# Side chain by side chain: a nanobody against a GLPGLI protein

The target is a GLPGLI family protein from Flavobacterium: MKIKCFLFLLMLASINQSYSQTLKSILTETPLKGIGDETELSKKAAKPMTFSYVYSANKSIQNLISIEKSSIDTIYIEKYGNKYETTSTVNRSSSITYFKNFDLKKYKVLFTRNEKDTNVKEILPSFNWKLIDESKTINGYTCKKATTRNTAFNSNQSIVAWYTEDIFINDGPMHYNGLPGFIIQIEIDDNSILTFDKLVFNKENTAIEEPNNSAPELSFSDYLRQGTK

The starting binder is a 120-residue nanobody: EVQLVESGGGLVQPGGSLTLSCAASGFTFIVEFSAWYRQAPGKKRELVAGIDNDGDLYYDDSVKGRFTISRDNAKNSVYLQMNSLRAEDTAVYYCARLESSVFGGRRLVWGQGTLVTVSS

Co-folded model of the target and the binder:
């Protein structure tokens, strides 16, 4: 009786560790180089983009935090010495969703631009990370440096990642993944930086549903081909 | 790849006007910010005027009331109307665009530049 009960309790204890972790965070993308003169005017014009982030049960979802806006666009054109001016009222909204399913190695990007939905699905990209013996602290986490070249989605970019081994989630911003820890920060070609902040951990699982919109699922190559409109 | 092509530069007398145009060709991303920059000899490149995705307008104090930025999203084009030109407006003018690649992050794209000379 005592030995069988002890073995049963050990089996129950070993089950409890794999499915109780949820991470929520805020991801901010900030432009760096190439904004020009670094004046106050140039800095005010370069607005960051902010995403909500949730990871749970080998899935993650990142949603652009957007505000719907109505505006009047004035178009000023000068032809043959005459000025022509047109105006229109435009209702603008934008959405961007990044979804990862690590069990299926699935990646989806959904976005709406000019009231047109787009849905792109791919195999989750993998990276040949070079691990660098360099550390720094970012948002209270000790991070290690890694580098790679991003060639996914017709890109050609040098990537620097800062990842922490203190968080046992092998995820990162957008399509980036595959480091032994959580990617707190990505630097892209010295042009932009993506940083997680306000990390909140919960023991409860959060259900993450695979997102959909009204558009058919396209491969990236098929998406490019529909560029005729 | 997006390419930005400026046109409309040239020689003009003080008090004159020019219209600069910037046409984008190639595949489009989400355009977050379109702008005109200028670089005078011996000076740093500086923002002259900009327009963002929300329609907010940005002008350097030295050009307010004289220059007007506008855009035509259907033609993927941005314009700079320059009035009451002064000698100190002499510079190479660059079109720039901050784009969000939904698939690869944000990038700043530059045109080749067009020379504006204001002299008597």
């Amino acid at each position: 009786m005592k030995i069988k009960c002890f073995l049963f309790l050990l089996m129950l204890a070993s089950i409890n560790q794999s499915y109780s972790q949820t991470l929520k965070s805020i991801l901010t993308e900030t432009p760096l180089k190439g904004i020009g003169d670094e004046t106050e005017l140039s800095k005010k014009a370069a607005k960051p983009m902010t995403f909500s982030y949730v990871y749970s049960a080998n899935k993650s979802i990142q949603n652009l935090i957007s505000i719907e806006k109505s505006s009047i666009d004035t178009i000023y054109i000068e032809k043959y010495g005459n000025k022509y001016e047109t105006t229109s009222t435009v209702n603008r909204s934008s959405s961007i969703t990044y979804f990862k399913n690590f069990d299926l190695k699935k990646y989806k990007v959904l976005f709406t631009r000019n009231e047109k939905d787009t849905n792109v699905k791919e195999i989750l990209p993998s990276f040949n990370w070079k691990l660098i013996d360099e550390s720094k602290t970012i948002n209270g986490y000790t991070c290690k440096k890694a580098t790679t070249r991003n060639t996914a989605f017709n890109s050609n970019q040098s990537i620097v990642a800062w990842y922490t081994e203190d968080i046992f989630i092998n995820d990162g911003p957008m399509h980036y993944n595959g480091l032994p820890g959580f990617i707190i920060q990505i630097e892209i070609d010295d042009n932009s930086i993506l940083t997680f902040d306000k990390l909140v951990f919960n023991k409860e699982n959060t259900a993450i549903e695979e997102p959909n919109n009204s558009a058919p699922e396209l491969s990236f190559s098929d998406y490019l081909r529909q560029g005729t409109k | 790849e997006v390419q930005l092509v400026e046109s409309g530069g040239g020689l003009v007398q003080p008090g004159g006007s020019l219209t600069l145009s910037c046409a984008a060709s190639g595949f489009t991303f989400i355009v977050e910010f379109s702008a005109w920059y200028r670089q005078a000899p011996g000076k740093k490149r500086e923002l002259v005027a900009g327009i963002d995705n929300d329609g907010d307008l940005y002008y350097d104090d030295s050009v307010k009331g004289r220059f007007t930025i506008s855009r035509d999203n259907a033609k993927n084009s941005v314009y700079l109307q320059m009035n009451s030109l002064r000698a100190e407006d002499t510079a190479v003018y660059y079109c720039a665009r901050l784009e969000s690649s939904v698939f690869g992050g944000r990038r700043l794209v530059w045109g080749q530049g067009t020379l504006v000379t204001v002299s008597s």

The target's site combines strands bearing M49, I96, Y98 and F111, helical residues including L41 and A45, and loops carrying I35 and K47. The nanobody meets it with its framework and three binding loops, CDR1 to CDR3. Numbering is sequential along each chain, with no antibody scheme.

All structures and binding outcomes here are computed, not measured. Each trial is compared with the parent, the best design so far.

## Around the target's I35 and K47

Problem: Binder D52, in CDR2, forms a salt bridge with target K47. Does D52T help or harm binding?

Solution: Neither, really, in the prediction. The binder shifts, and threonine only grazes target L41, K44 and A45. Binder D54 and D56 may supply enough negative charge.

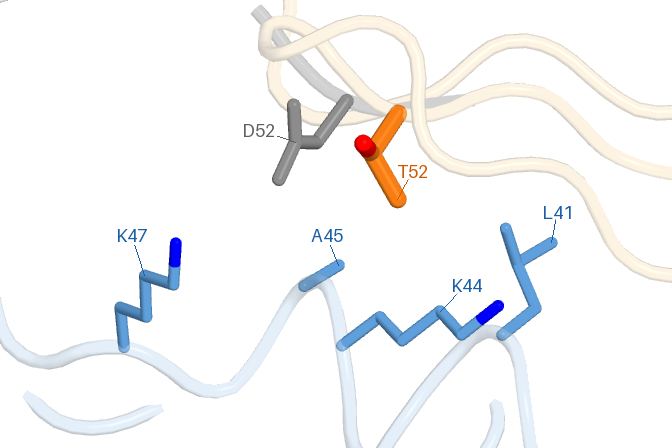
D52T beside target L41, K44, A45 and K47, with the old side chain gray, the new one orange and the target blue. The close-ups each come from a single predicted structure, whose polar contacts are dashed; the text goes by what most predictions agree on, which may be fewer bonds.

Problem: Binder Y58, in CDR2, rests against target L41, K44 and A45. Does binding drop with Y58H?

Solution: No, predicted binding holds steady. Histidine keeps only L41, but in the shifted pose binder D56 pairs with target K44, perhaps compensating.

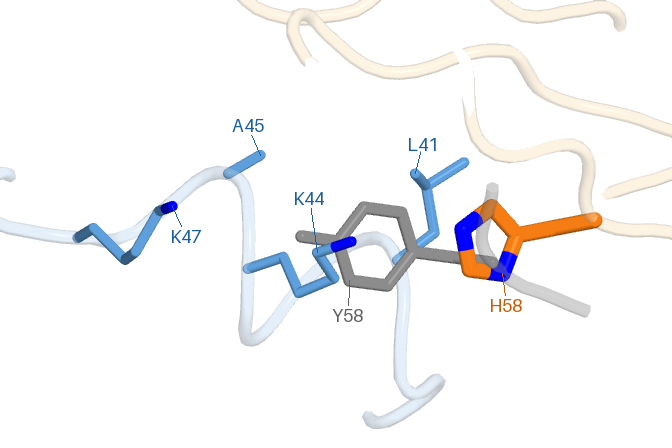
Y58H with target L41, K44, A45 and K47.

Problem: Binder F33, in CDR1, touches target A45. Is binding preserved, improved or reduced after F33M?

Solution: Preserved, as modelled. The binder moves, and methionine reaches target I35 and A45. A flexible hydrophobic chain seems an adequate substitute for the ring.

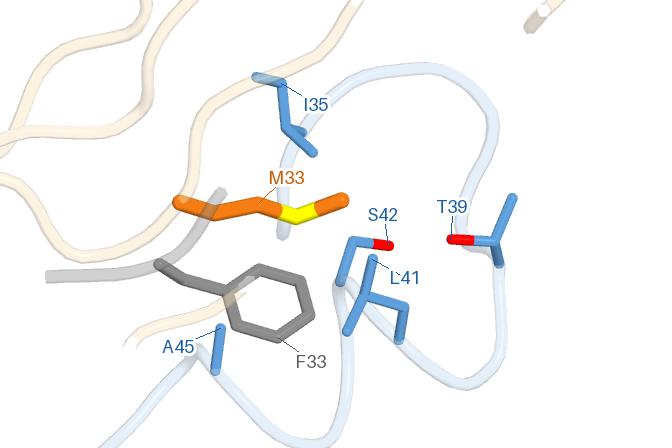
F33M with target I35, L41 and A45.

Problem: Binder L98, in CDR3, lies against target I35. What does L98M do to target engagement?

Solution: No change is predicted. Methionine leaves I35 and brushes target P31, suggesting the original contact is dispensable.

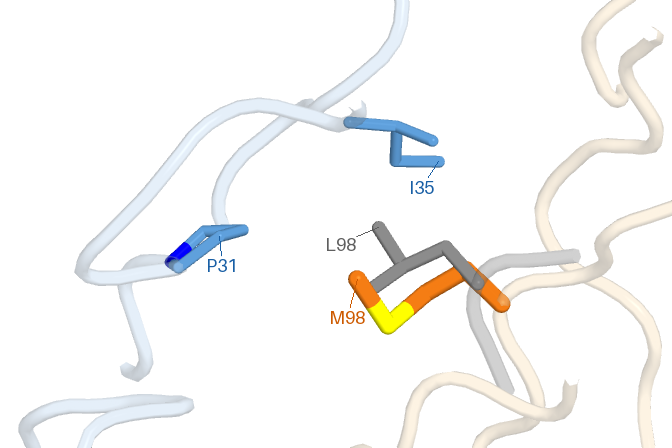
L98M with target P31 and I35.

## Along CDR1 and CDR2

Problem: Binder I30, in CDR1, contacts target I96. Does I30V compromise binding?

Solution: No, it is predicted to match the parent. The shorter valine has no lasting contact, but the pose adjusts and binder N53 meets target R92, possibly offsetting the loss.

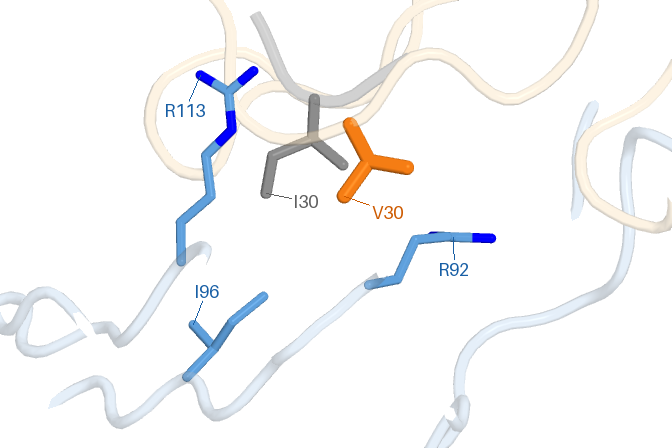
I30V with target R92, I96 and R113.

Problem: Binder D54, in CDR2, pairs with target K47 and touches K69. Is D54E expected to enhance or reduce affinity?

Solution: It is expected to do neither. Glutamate keeps the K47 salt bridge as the binder shifts, so either acid appears to serve.

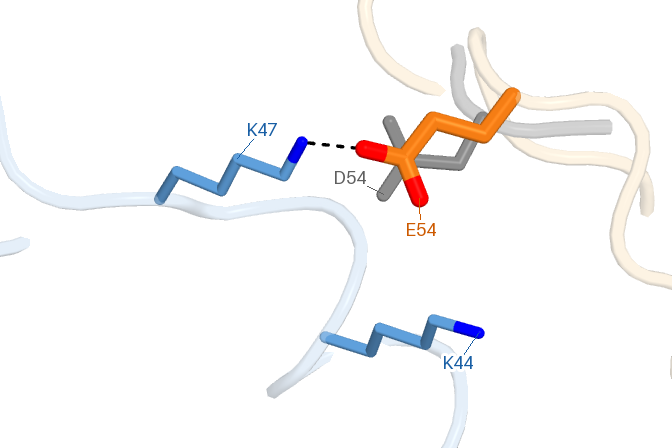
D54E with target K44 and K47, the old binder overlaid on the new pose.

Problem: Binder Y59, in CDR2, only skims target L41. Does Y59W help or harm?

Solution: Neither, by prediction. Tryptophan finds no stable partner, which probably leaves its extra surface unused. The starting design remains the parent.

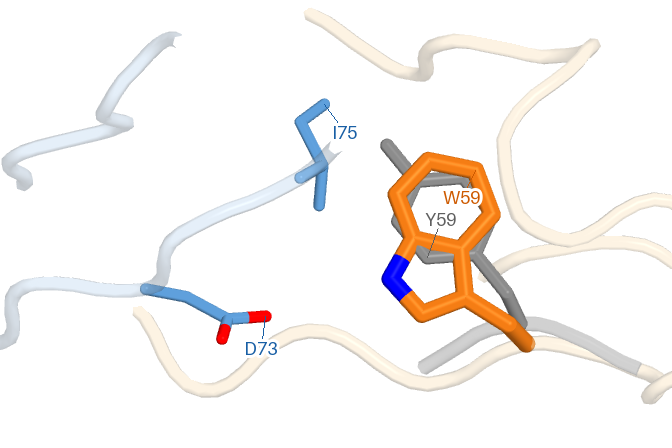
Y59W with target D73 and I75, the old binder overlaid on the new pose.

## CDR3 and the target's strands

Problem: Binder V102 nestles among target I96, Y98, V109 and F111, its backbone hydrogen-bonded to Y98. Does binding drop with V102P?

Solution: No, predicted binding climbs sharply, and this variant becomes the parent. Proline retains the Y98 bond and F111 packing but touches fewer residues, so its contacts do not explain the gain. Its ring restricts the backbone and may hold CDR3 in a suitable shape.

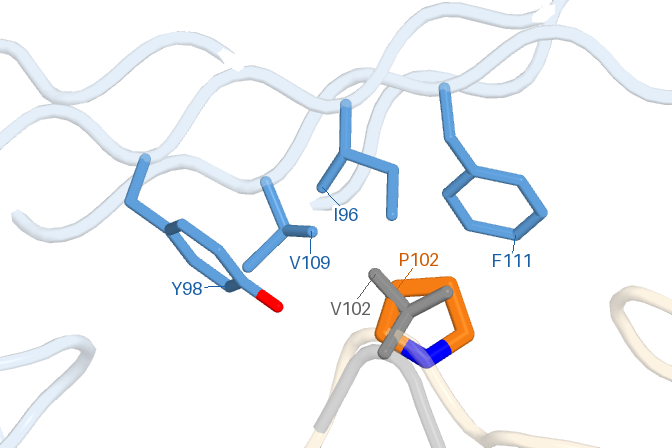
V102P with target I96, Y98, V109 and F111.

Problem: Binder S100 has no consistent target contact. Is binding preserved, improved or reduced after S100L?

Solution: Improved, in the prediction, and S100L joins V102P in the parent. Leucine reaches target M49 and I96, probably covering hydrophobic surface that small, polar serine leaves open. Binder P102 also gains contact with target I96.

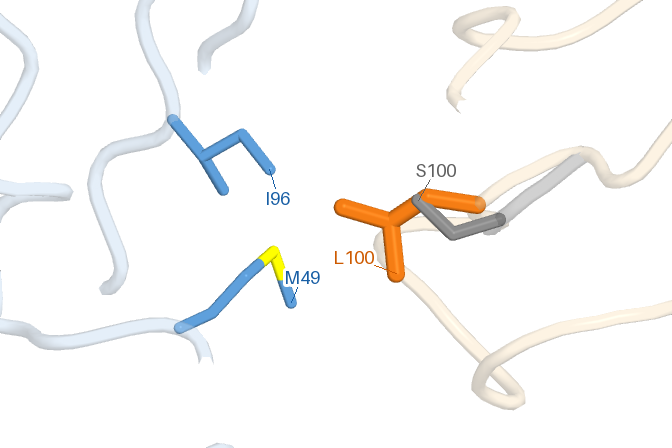
S100L with target M49 and I96.

## CDR2 at the target's helix

Problem: In this parent, binder Y58 covers target L41, K44 and A45 and hydrogen-bonds to K47. What does Y58A do to engagement?

Solution: Much weaker engagement is predicted, so tyrosine stays. Alanine touches only L41, the pose shifts, and binder E46, L47 and N53 lose contacts. Histidine also keeps only L41, yet is tolerated in the starting design, so a ring's bulk may matter more than any single contact.

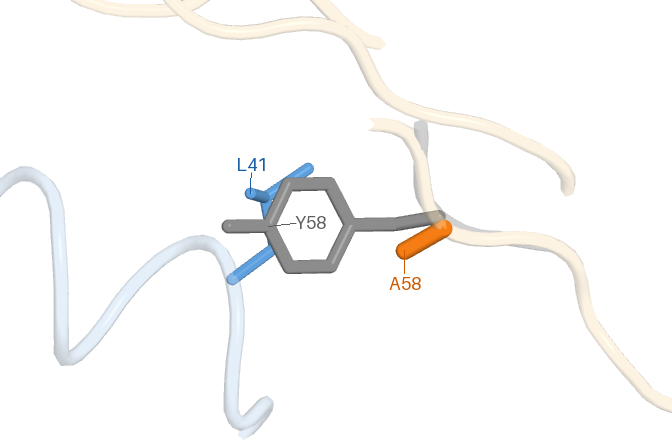
Y58A with target L41, the old binder overlaid on the new pose.

## Further along CDR3

Problem: Binder F103 sits among target V109, F111, V120, F153, F220 and Y223. Does F103I compromise binding?

Solution: No, computed binding matches the parent, which keeps F103. Isoleucine retains F153 and adds packing and a backbone hydrogen bond with target H175, perhaps making up for the lost contacts.

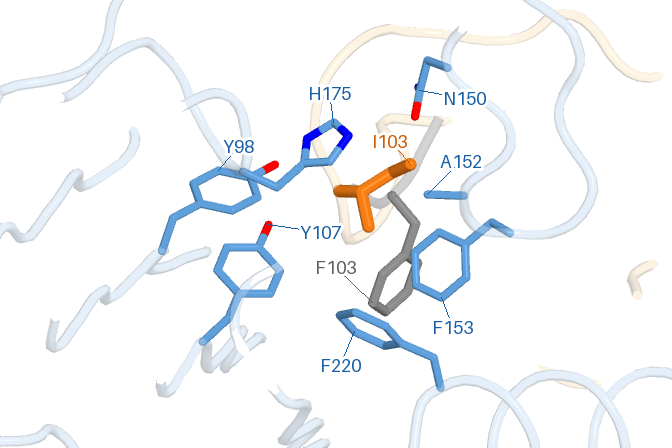
F103I with target Y98, F153, H175 and F220.

Problem: Binder R106 forms a salt bridge with target E29 and a hydrogen bond to the backbone of target K47. Is R106E expected to enhance or reduce affinity?

Solution: Neither is expected, and the parent stands. Glutamate loses both interactions and puts negative charge beside E29. The contacts do not explain this tolerance.

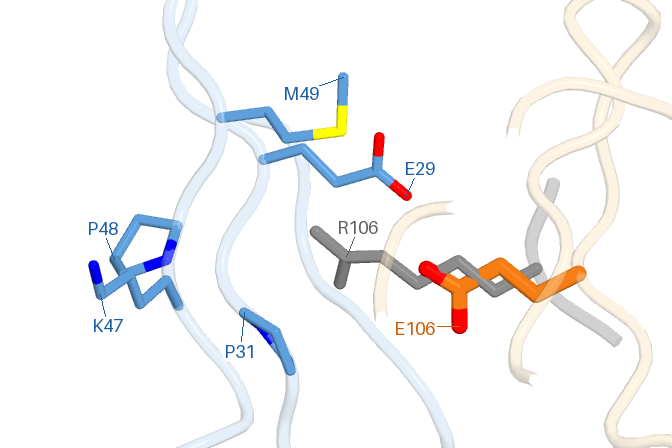
R106E with target E29, P31, K47 and M49.

## CDR1 beside the target's M49 and A45

Problem: Binder E32 makes glancing contact with target M49. Does E32L help or harm?

Solution: It helps predicted binding and is carried into the parent. Leucine settles against M49, whose nonpolar side chain likely suits it better than a charged, water-loving glutamate.

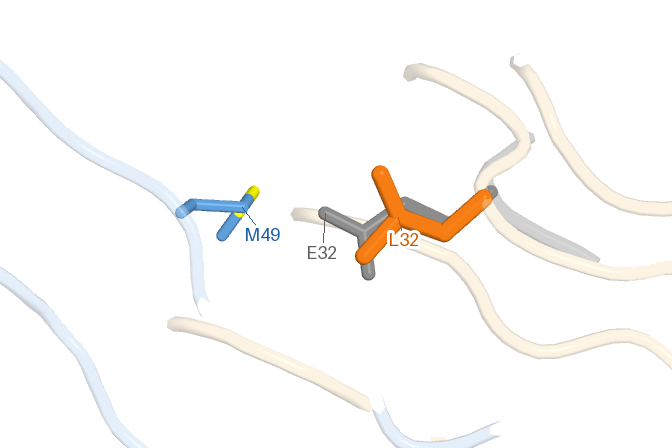
E32L with target M49.

Problem: Binder F33 now lies against target I35 and A45. Does binding drop with F33I?

Solution: Yes, predicted binding drops steeply, and the parent keeps F33. Isoleucine retains both contacts and adds target L41, but the binder shifts, and its F27, Y37 and E46 lose packing. Since methionine is tolerated here in the starting design, isoleucine's branching next to the backbone may be the trouble.

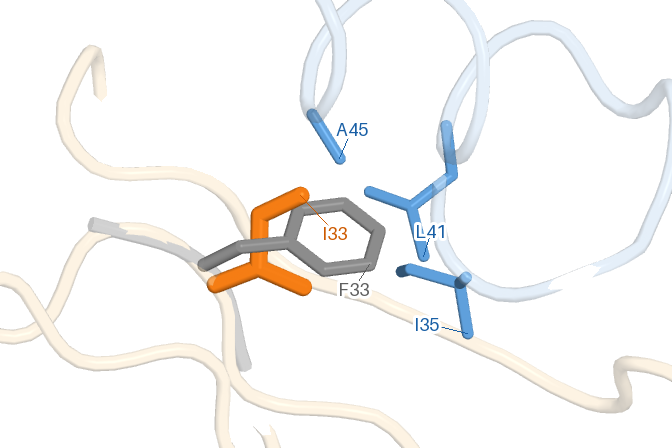
F33I with target I35, L41 and A45.

## The whole interface

The best design carries E32L/S100L/V102P and is predicted to bind far better than the start: EVQLVESGGGLVQPGGSLTLSCAASGFTFIVLFSAWYRQAPGKKRELVAGIDNDGDLYYDDSVKGRFTISRDNAKNSVYLQMNSLRAEDTAVYYCARLELSPFGGRRLVWGQGTLVTVSS

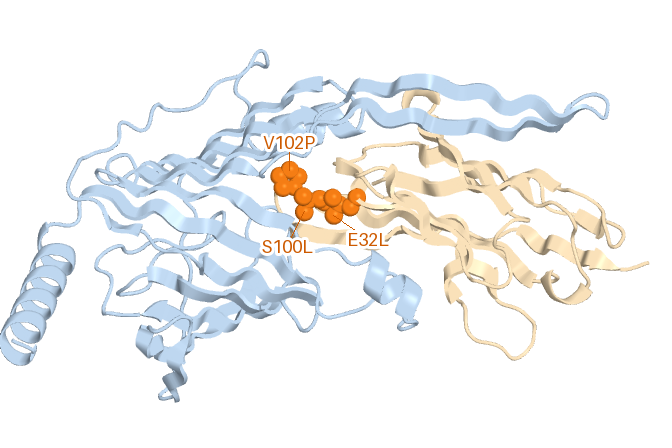
The final complex, with the target pale blue, the binder pale orange and the mutated side chains as orange spheres.

The predictions favor proline at binder position 102, against the target's strands, and leucines at 32 and 100, which together cover target M49 and I96. They also favor a ring at binder position 58, beside the target's helix, and phenylalanine at 33, with methionine an apparent alternative. Avoid alanine at 58 and isoleucine at 33.

Binder position 103 occupies a hydrophobic patch but accepts either phenylalanine or isoleucine. The binder's acids at 52, 54 and 56 surround target K47, and its R106 pairs with target E29, yet losing the salt bridge at 52 or 106 changes little. As modelled, this target rewards hydrophobic fit, and probably loop shape, more than either of those charge pairs.